Side-chain replacements in a nanobody against a DUF4852 domain-containing protein

The target, a DUF4852 domain-containing protein from Rhizobium: MTVFDTKKIYIGLAAACILAGSTLASAAADFSYNALLPVYLKLDRTLMPDDIVDGYMETYRPEVWSRFRDDEFELQEKREETLQILKDAIAAANPDEVFTIQTRFEFGDYNFESEKFDFQPLEEGLYFNVDQCCTSLPRQLKVFFANPKIIDGIPMEKAKAKAFLNARKSSYGTVDRVVLAKVNIRMKEVRSRGEMVAEIQEMQLYDREGRSLIMKLEGAQETAVSQ

The starting nanobody (VHH): QVQLQESGGGLVQPGGSLRLSCAASGFTISEYQMNWVRQAPEKGLEWVSAIIAEGIFIYYKDSVKGRFTVSRDNAKNTLYLQMNSLKPEDAAQYYCAKGGPRDRRASDYRGQGTQVTVSS

Here is the predicted structure of the unmutated complex.
């Protein structure tokens, strides 16, 4: 039985702005173990390809591994093939690749003095995680953030904030505070086995269902794109 | 209406393990941040772990890192905390909670808790 993570990482189709805004990066990479691994391997300064080739073979060439692992002469031939495949994957990896993580967060109360909804979804030490079942490579790739506090509040003028909440209010007076977030990140470094550090480039907030872009948050000032 | 029911606490020796469960109803846990918090006698609430959305974002308090694992089963709408290598300082009433740590309505979105006791 497979033990692995089931990550739902999308390049959102409802986000034509994302496709337009990332034309040069034409579709942010699908955020998965398989998409991250080449970048991880490229950034891990302590990594020797020879040291991991058997784990790579076990993971990505399992029929070859299963058939030949007990015969050291045949295995050596397959190691040489797999080593070249591995080196090519590392060479092709782009360390500046932008990845998009899609998740849901909740915003808090409106602060009337700062004119922002309380929103600090990325706490110090928060990481995201992808798993690969049944591998001697790092089974988990954990991605921490270099700049988690760059997202601090949802700025919104008071009249617009009132209208925004009213549109989310049920007939019972409860407010739906869930937003769908698309977080664009770029890997910066590997800090230890299986642990990467990424820089947040921007965060795009959508309604709960991902149909309407509410706002884009980034290190510079943000502009609401729908209200 | 939102309801959370914790279970799985008990008495364990130092170094032992427990698995806490939190059954949720009235909402879909995969759409919200879910947390484990704890309260020792005469102490405030302490944020222990969190899992956000489909399990992509994870948090652990430093003192439990490597020993505790948060997870969930979306089909059962249930949150779990696997606690290994338990220490006397982990003894507390454990609660699961819905929503971010800055949600001032947290008391409305927290169960009654389950007691973890660690004794030699």
């Amino acid at each position: 039985m497979t033990v692995f993570d089931t990550k739902k990482i999308y390049i959102g189709l409802a986000a034509a702005c994302i496709l337009a805004g990332s034309t040069l990066a034409s579709a942010a990479a699908d955020f998965s173990y398989n998409a991250l691994l080449p970048v991880y391997l490229k950034l891990d300064r302590t990594l020797m390809p020879d040291d991991i080739v058997d784990g790579y073979m076990e993971t990505y060439r399992p029929e070859v591994w299963s058939r030949f692992r007990d015969d050291e002469f045949e295995l050596q031939e397959k190691r040489e093939e797999t080593l070249q495949i591995l080196k090519d994957a590392i060479a092709a990896a782009n360390p500046d690749e932008v990845f998009t993580i899609q998740t849901r967060f909740e915003f808090g109360d409106y602060n009337f003095e700062s004119e922002k909804f309380d929103f600090q979804p990325l706490e110090e030490g928060l990481y995201f995680n992808v798993d690969q079942c049944c591998t001697s490579l790092p089974r988990q790739l954990k991605v921490f953030f270099a700049n988690p506090k760059i997202i601090d509040g949802i700025p919104m003028e008071k009249a617009k904030a009132k209208a925004f909440l009213n549109a989310r209010k049920s007939s019972y007076g409860t407010v739906d505070r869930v937003v769908l977030a698309k977080v664009n990140i770029r890997m910066k470094e590997v800090r230890s086995r299986g642990e990467m550090v990424a820089e947040i480039q921007e965060m795009q907030l959508y309604d709960r269902e991902g149909r309407s872009l509410i706002m884009k948050l980034e290190g510079a000032q943000e502009t609401a794109v729908s209200q | 209406q939102v309801q959370l029911q914790e279970s799985g606490g008990g008495l364990v020796q130092p170094g032992g393990s427990l698995r806490l469960s939190c059954a949720a109803s009235g909402f879909t846990i995969s759409e919200y941040q879910m947390n484990w918090v704890r309260q020792a006698p005469e102490k405030g609430l302490e944020w222990v772990s969190a899992i956000i959305a489909e399990g992509i974002f994870i948090y652990y308090k430093d003192s439990v890192k490597g020993r505790f694992t948060v997870s969930r089963d979306n089909a059962k709408n249930t949150l779990y905390l696997q606690m290994n290598s338990l220490k006397p300082e982990d003894a507390a009433q454990y609660y699961c909670a819905k929503g971010g740590p800055r949600d001032r309505r947290a008391s409305d979105y927290r169960g009654q808790g389950t007691q973890v006791t660690v004794s030699s």

The site lay mainly on target strands, where I101, F105, F128 and F145 formed a hydrophobic patch with the loop residues L122 and L126. Charged target residues, including E106, D109, E123, R177 and R208, also lined the site. Numbering ran sequentially along each chain, without an antibody scheme. All structures and binding effects described here were predicted by computation, and none was measured.

Mutant 1. The first replacement was R to P at position 102, in CDR3, where the arginine formed a salt bridge with target D118 and a hydrogen bond with target Q120. The calculation disfavored it relative to the starting design. No reliable binding pose emerged. Loss of the polar contacts, or proline's restriction of the backbone, may have been responsible.

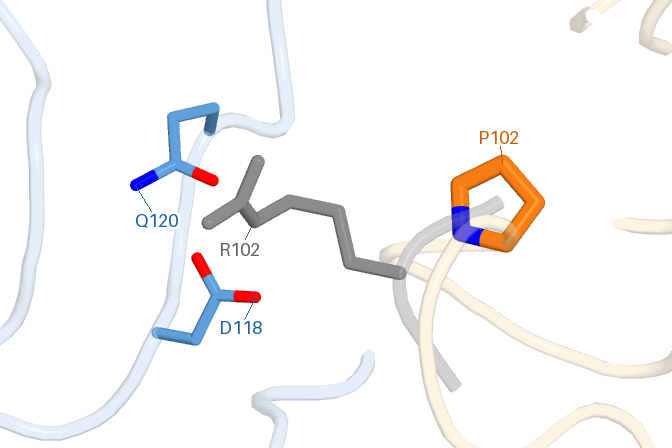
R to P at position 102, with the old side chain gray, the new one orange, and target D118 and Q120 blue. These views use one predicted model apiece and draw its polar contacts as dashes; the description keeps to bonds found in a majority of the models.

Mutant 2. R to D at position 105 reversed a CDR3 charge that paired with target D109 but lay near the like charge of target R177. The calculation was indifferent, and the starting design was kept. The aspartate made no steady contact. Binder R104 also lost its bridge to target D109, but binder R102 formed one, which may have compensated.

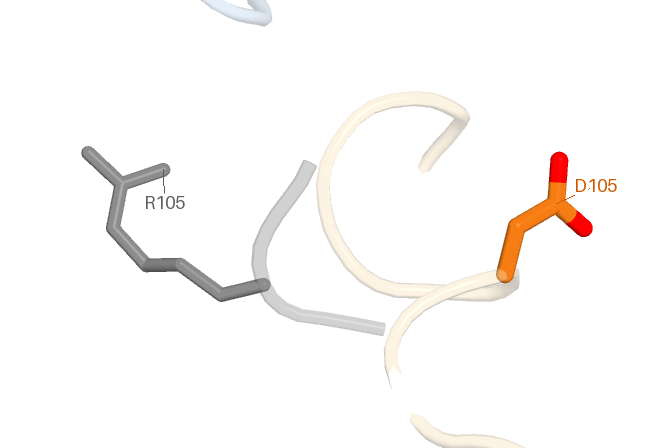
R to D at position 105, with the old binder laid onto the new pose and no target residue near enough to draw.

Mutant 3. R to G at position 102 removed the side chain that reached target D118 and Q120. This mutant was disfavored and could not be placed with confidence. Since flexible glycine and rigid proline both fared worse, the missing arginine was the simplest explanation.

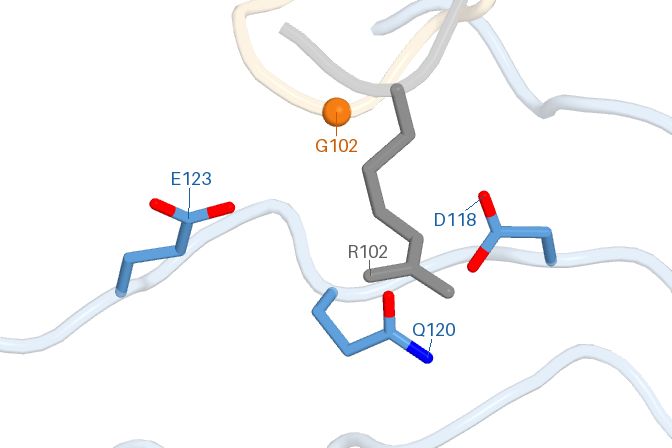
R to G at position 102, beside target D118, Q120 and E123.

Mutant 4. In CDR2, Y to D at position 59 replaced a ring that only grazed target E124, G125 and L126. The calculation disfavored the change and gave no dependable pose. Such light contacts explained little, although a new negative charge near target E123 and E124 may have been repelled.

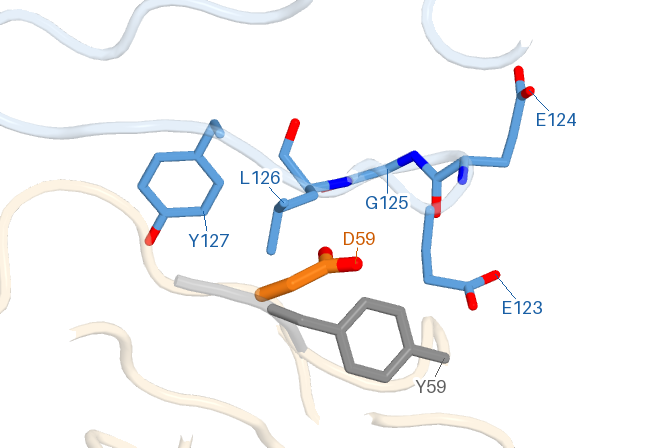
Y to D at position 59, laid onto the earlier pose, with target E123 through Y127.

Mutant 5. A to G at position 53 removed a CDR2 methyl group, at a residue in faint contact with target T103 and R104. The mutant was strongly favored and became the running best. Glycine only brushed target T103, while binder E54 lost its salt bridge to target R104 and binder Y60 left target Y127. These contacts did not explain the gain; glycine may have let the loop adopt a less strained shape.

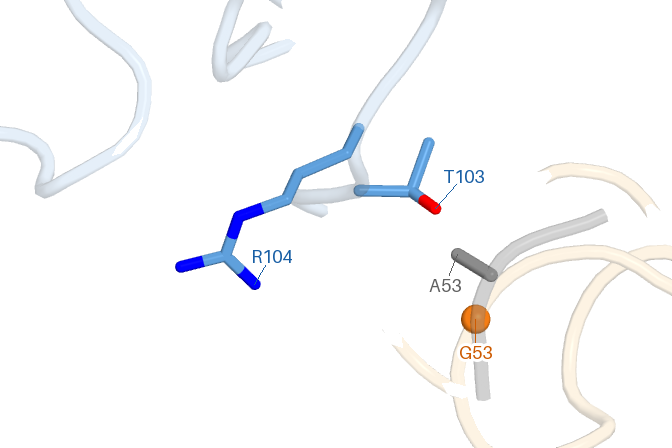
A to G at position 53, beside target T103 and R104.

Mutant 6. R to Y at position 104 of the binder replaced a CDR3 arginine that lay against target D109 and paired with its charge. It was strongly disfavored. No trustworthy pose was found, plausibly because a neutral ring could not supply the salt bridge.

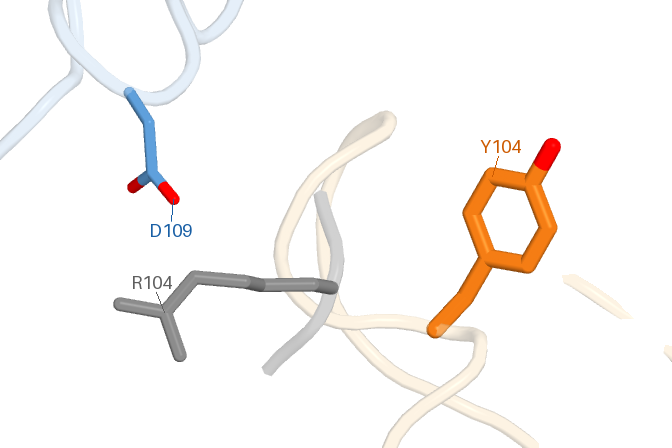
R to Y at position 104, laid onto the earlier pose, with target D109.

Mutant 7. P to F at position 101 altered a CDR3 residue that had no steady contact with the target. The calculation favored it, and F101 joined G53 in the running best. The ring packed against target E123 and L126, and binder Y59 also settled on L126, although framework W47 lost contact with E123. Better burial of the target leucine was a likely reason.

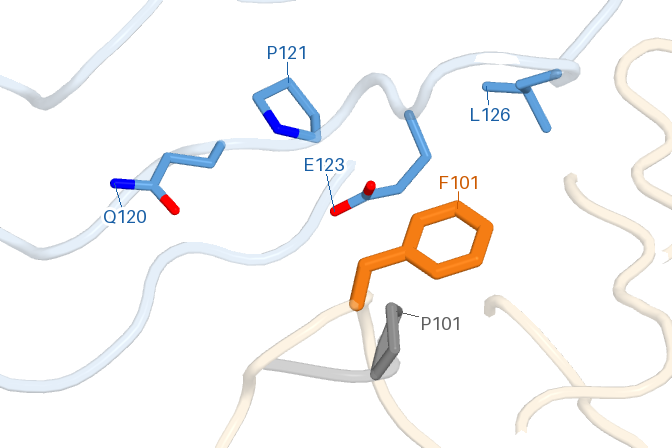
P to F at position 101, with target Q120, P121, E123 and L126.

Mutant 8. Three CDR2 replacements came together: F to S at position 57, I to L at position 58 and Y to F at position 59. F57 had rested on target I101, T103, L126, F128 and F145, I58 on target Y127 and N129, and Y59 on target G125 and L126. The combination was strongly disfavored, with no credible pose. A small polar serine facing the hydrophobic patch was the chief suspect, but its effect was not isolated.

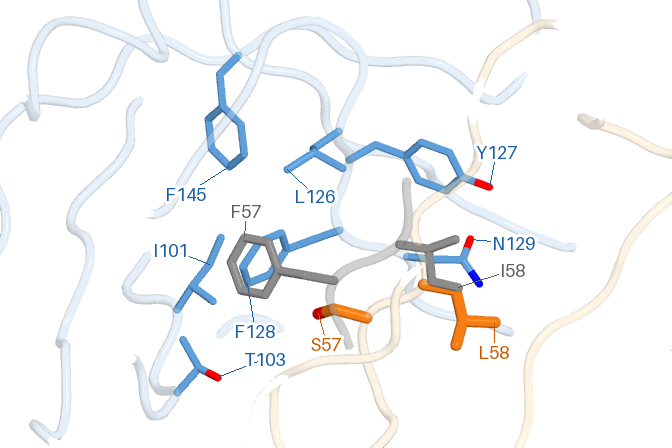
F to S at position 57 and I to L at position 58, with target residues including I101, Y127, F128 and F145.

Mutant 9. This mutant combined Y to N at position 32, I to M at position 56 and R to H at position 104. In CDR1, Y32 had packed against target E106 and V178 and hydrogen-bonded to target R208. I56 had touched target F128 and bonded to the backbone of target N129, while binder R104 had bridged to target D109. The calculation strongly disfavored the set. Methionine preserved the contacts at 56, but asparagine made no steady contact, histidine offered D109 only a hydrogen bond, and binder E31 lost its salt bridge to R208. The losses probably outweighed new polar contacts elsewhere, though no single replacement could be blamed.

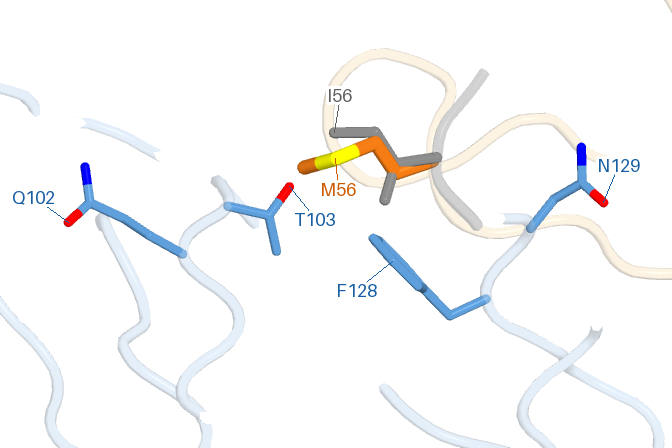
I to M at position 56, with target Q102, T103, F128 and N129.

Mutant 10. Q to T at position 33 changed a CDR1 residue with no consistent target partner. The replacement was strongly disfavored. Threonine hydrogen-bonded to target E106, but binder Y32 lost its packing on that residue and binder F101 left target L126. The added hydrogen bonding apparently did not repay the disturbed packing.

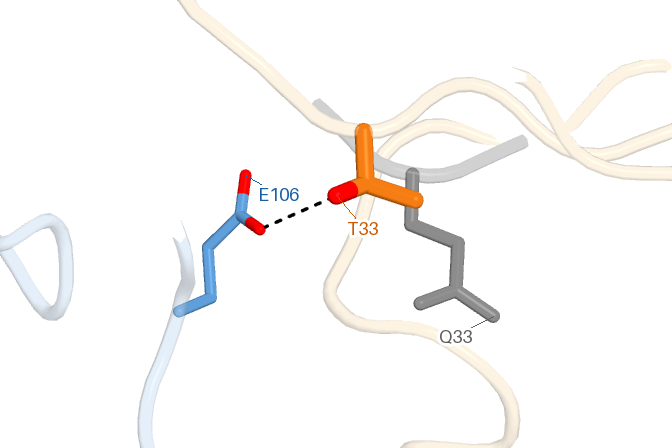
Q to T at position 33, beside target E106.

Mutant 11. E to D at position 54, F to L at position 57 and G to P at position 100 were made together. E54 had no steady contact by then, F57 occupied the hydrophobic patch, and G100 in CDR3 lightly touched target E106. The calculation favored the mutant, and all three replacements entered the running best. Leucine lay against target F105, L122, Y127, F128 and F145, proline packed against E106, and aspartate stayed free. Binder I56 gained target F31 and I101, and W47 regained target E123, while binder F101 lost its packing on target E123 and L126. A better fit in the patch or a stiffer CDR3 could have helped, but the contributions were not separable.

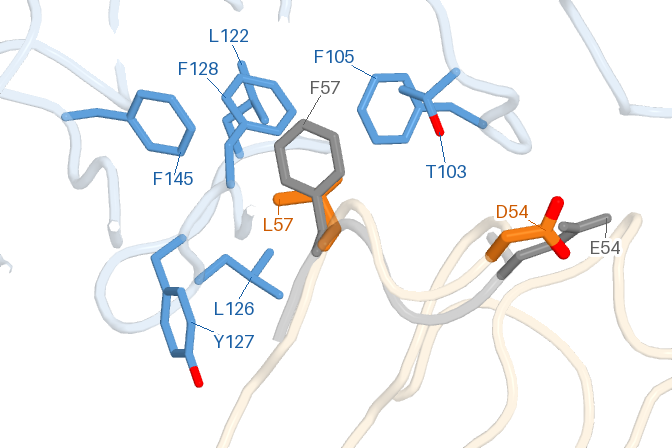
F to L at position 57 and E to D at position 54, with target residues including F105, L122, F128 and F145.

Mutant 12. I to L at position 58 was next made alone. The isoleucine packed against target Y127 and N129 and shared a backbone hydrogen bond with Y127. The mutant was neither favored nor disfavored, and I58 stayed. Leucine reproduced these contacts, suggesting that it had not been the main fault in mutant 8.

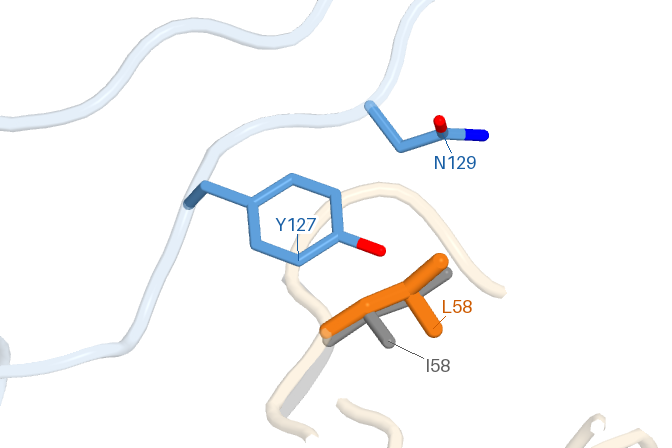
I to L at position 58, beside target Y127 and N129.

Mutant 13. I to V at position 58 shortened the same side chain over target Y127 and N129. The calculation showed no real preference, so the running best was unchanged. Valine lost the packing on N129 but kept both the packing and the backbone bond with Y127, which probably mattered more than the exact aliphatic shape.

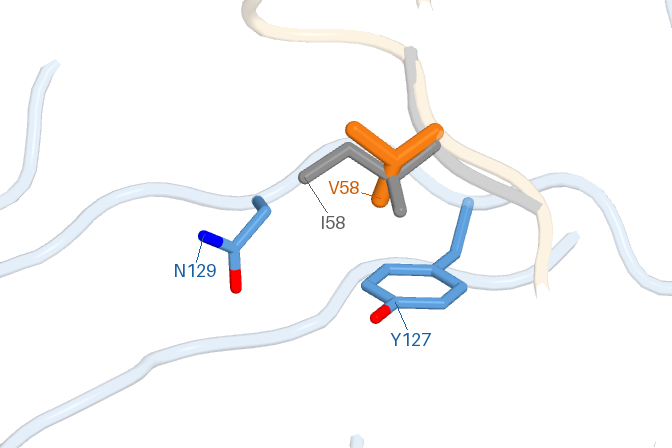
I to V at position 58, beside target Y127 and N129.

Mutant 14. R to K at position 104 of the binder conserved the positive charge facing target D109. Lysine was disfavored. It retained the salt bridge but no longer packed against D109, and binder L57 lost target L122. Charge alone therefore seemed insufficient, and arginine's broad, flat guanidinium group may have fitted better.

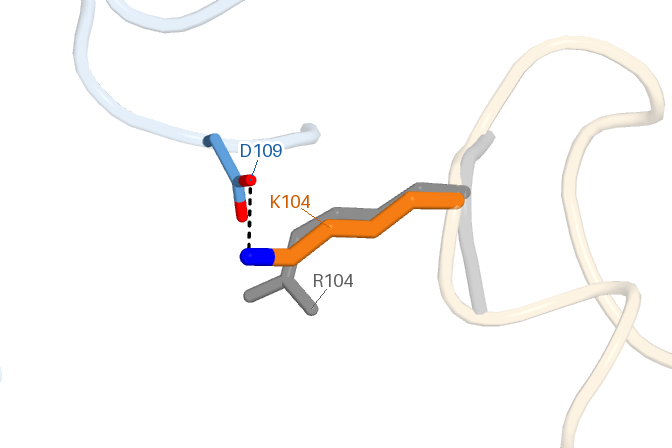
R to K at position 104, beside target D109.

Mutant 15. I to F at position 52, in CDR2, accompanied R to G at position 104 and R to Y at position 105. I52 had touched target F105, and both arginines had paired with target D109. This mutant was strongly disfavored by the calculation. Phenylalanine kept F105 and added target L126, but neither new CDR3 residue held a steady contact, and binder R102 switched from target E123 to D118. Losing both bridges to D109 was the likeliest cause, although the replacements were not tested separately.

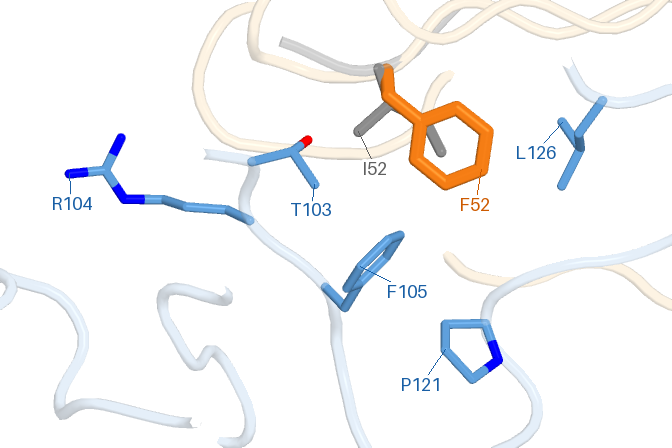
I to F at position 52, with target T103, R104, F105, P121 and L126.

The best design overall was mutant 11, which carried G53, D54, L57, P100 and F101 and was strongly favored over the start. Its sequence was: QVQLQESGGGLVQPGGSLRLSCAASGFTISEYQMNWVRQAPEKGLEWVSAIIGDGILIYYKDSVKGRFTVSRDNAKNTLYLQMNSLKPEDAAQYYCAKGPFRDRRASDYRGQGTQVTVSS

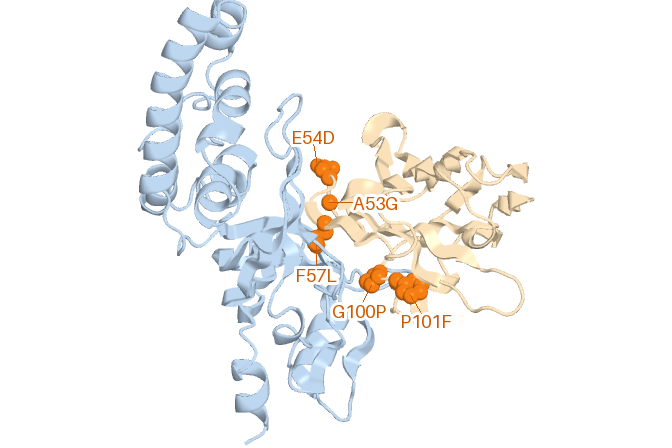
The final complex, with the target pale blue, the binder pale orange, and side chains that differ from the start as orange spheres.

The predictions favored a binder whose CDR2 covered the target's hydrophobic patch with nonpolar side chains at positions 52, 56 and 57, and bonded backbone to backbone with target N129 and Y127 through positions 56 and 58. Position 58 accepted isoleucine, leucine or valine. Glycine was strongly preferred to alanine at 53, and phenylalanine to proline, more modestly, at 101, although that ring's contacts did not persist. Around this core, binder Y32 and P100 lay against target E106, E31 and Y32 held target R208, and Y59 covered target G125 and L126.

For the target's acidic residues, the predictions favored arginine at binder positions 102 and 104, while 105 tolerated a charge reversal. They argued against leaving target D109 without an arginine partner, and against aspartate at 59 or threonine at 33. Small polar residues at 32 and 57 also looked unfavorable, though only on the evidence of combined replacements.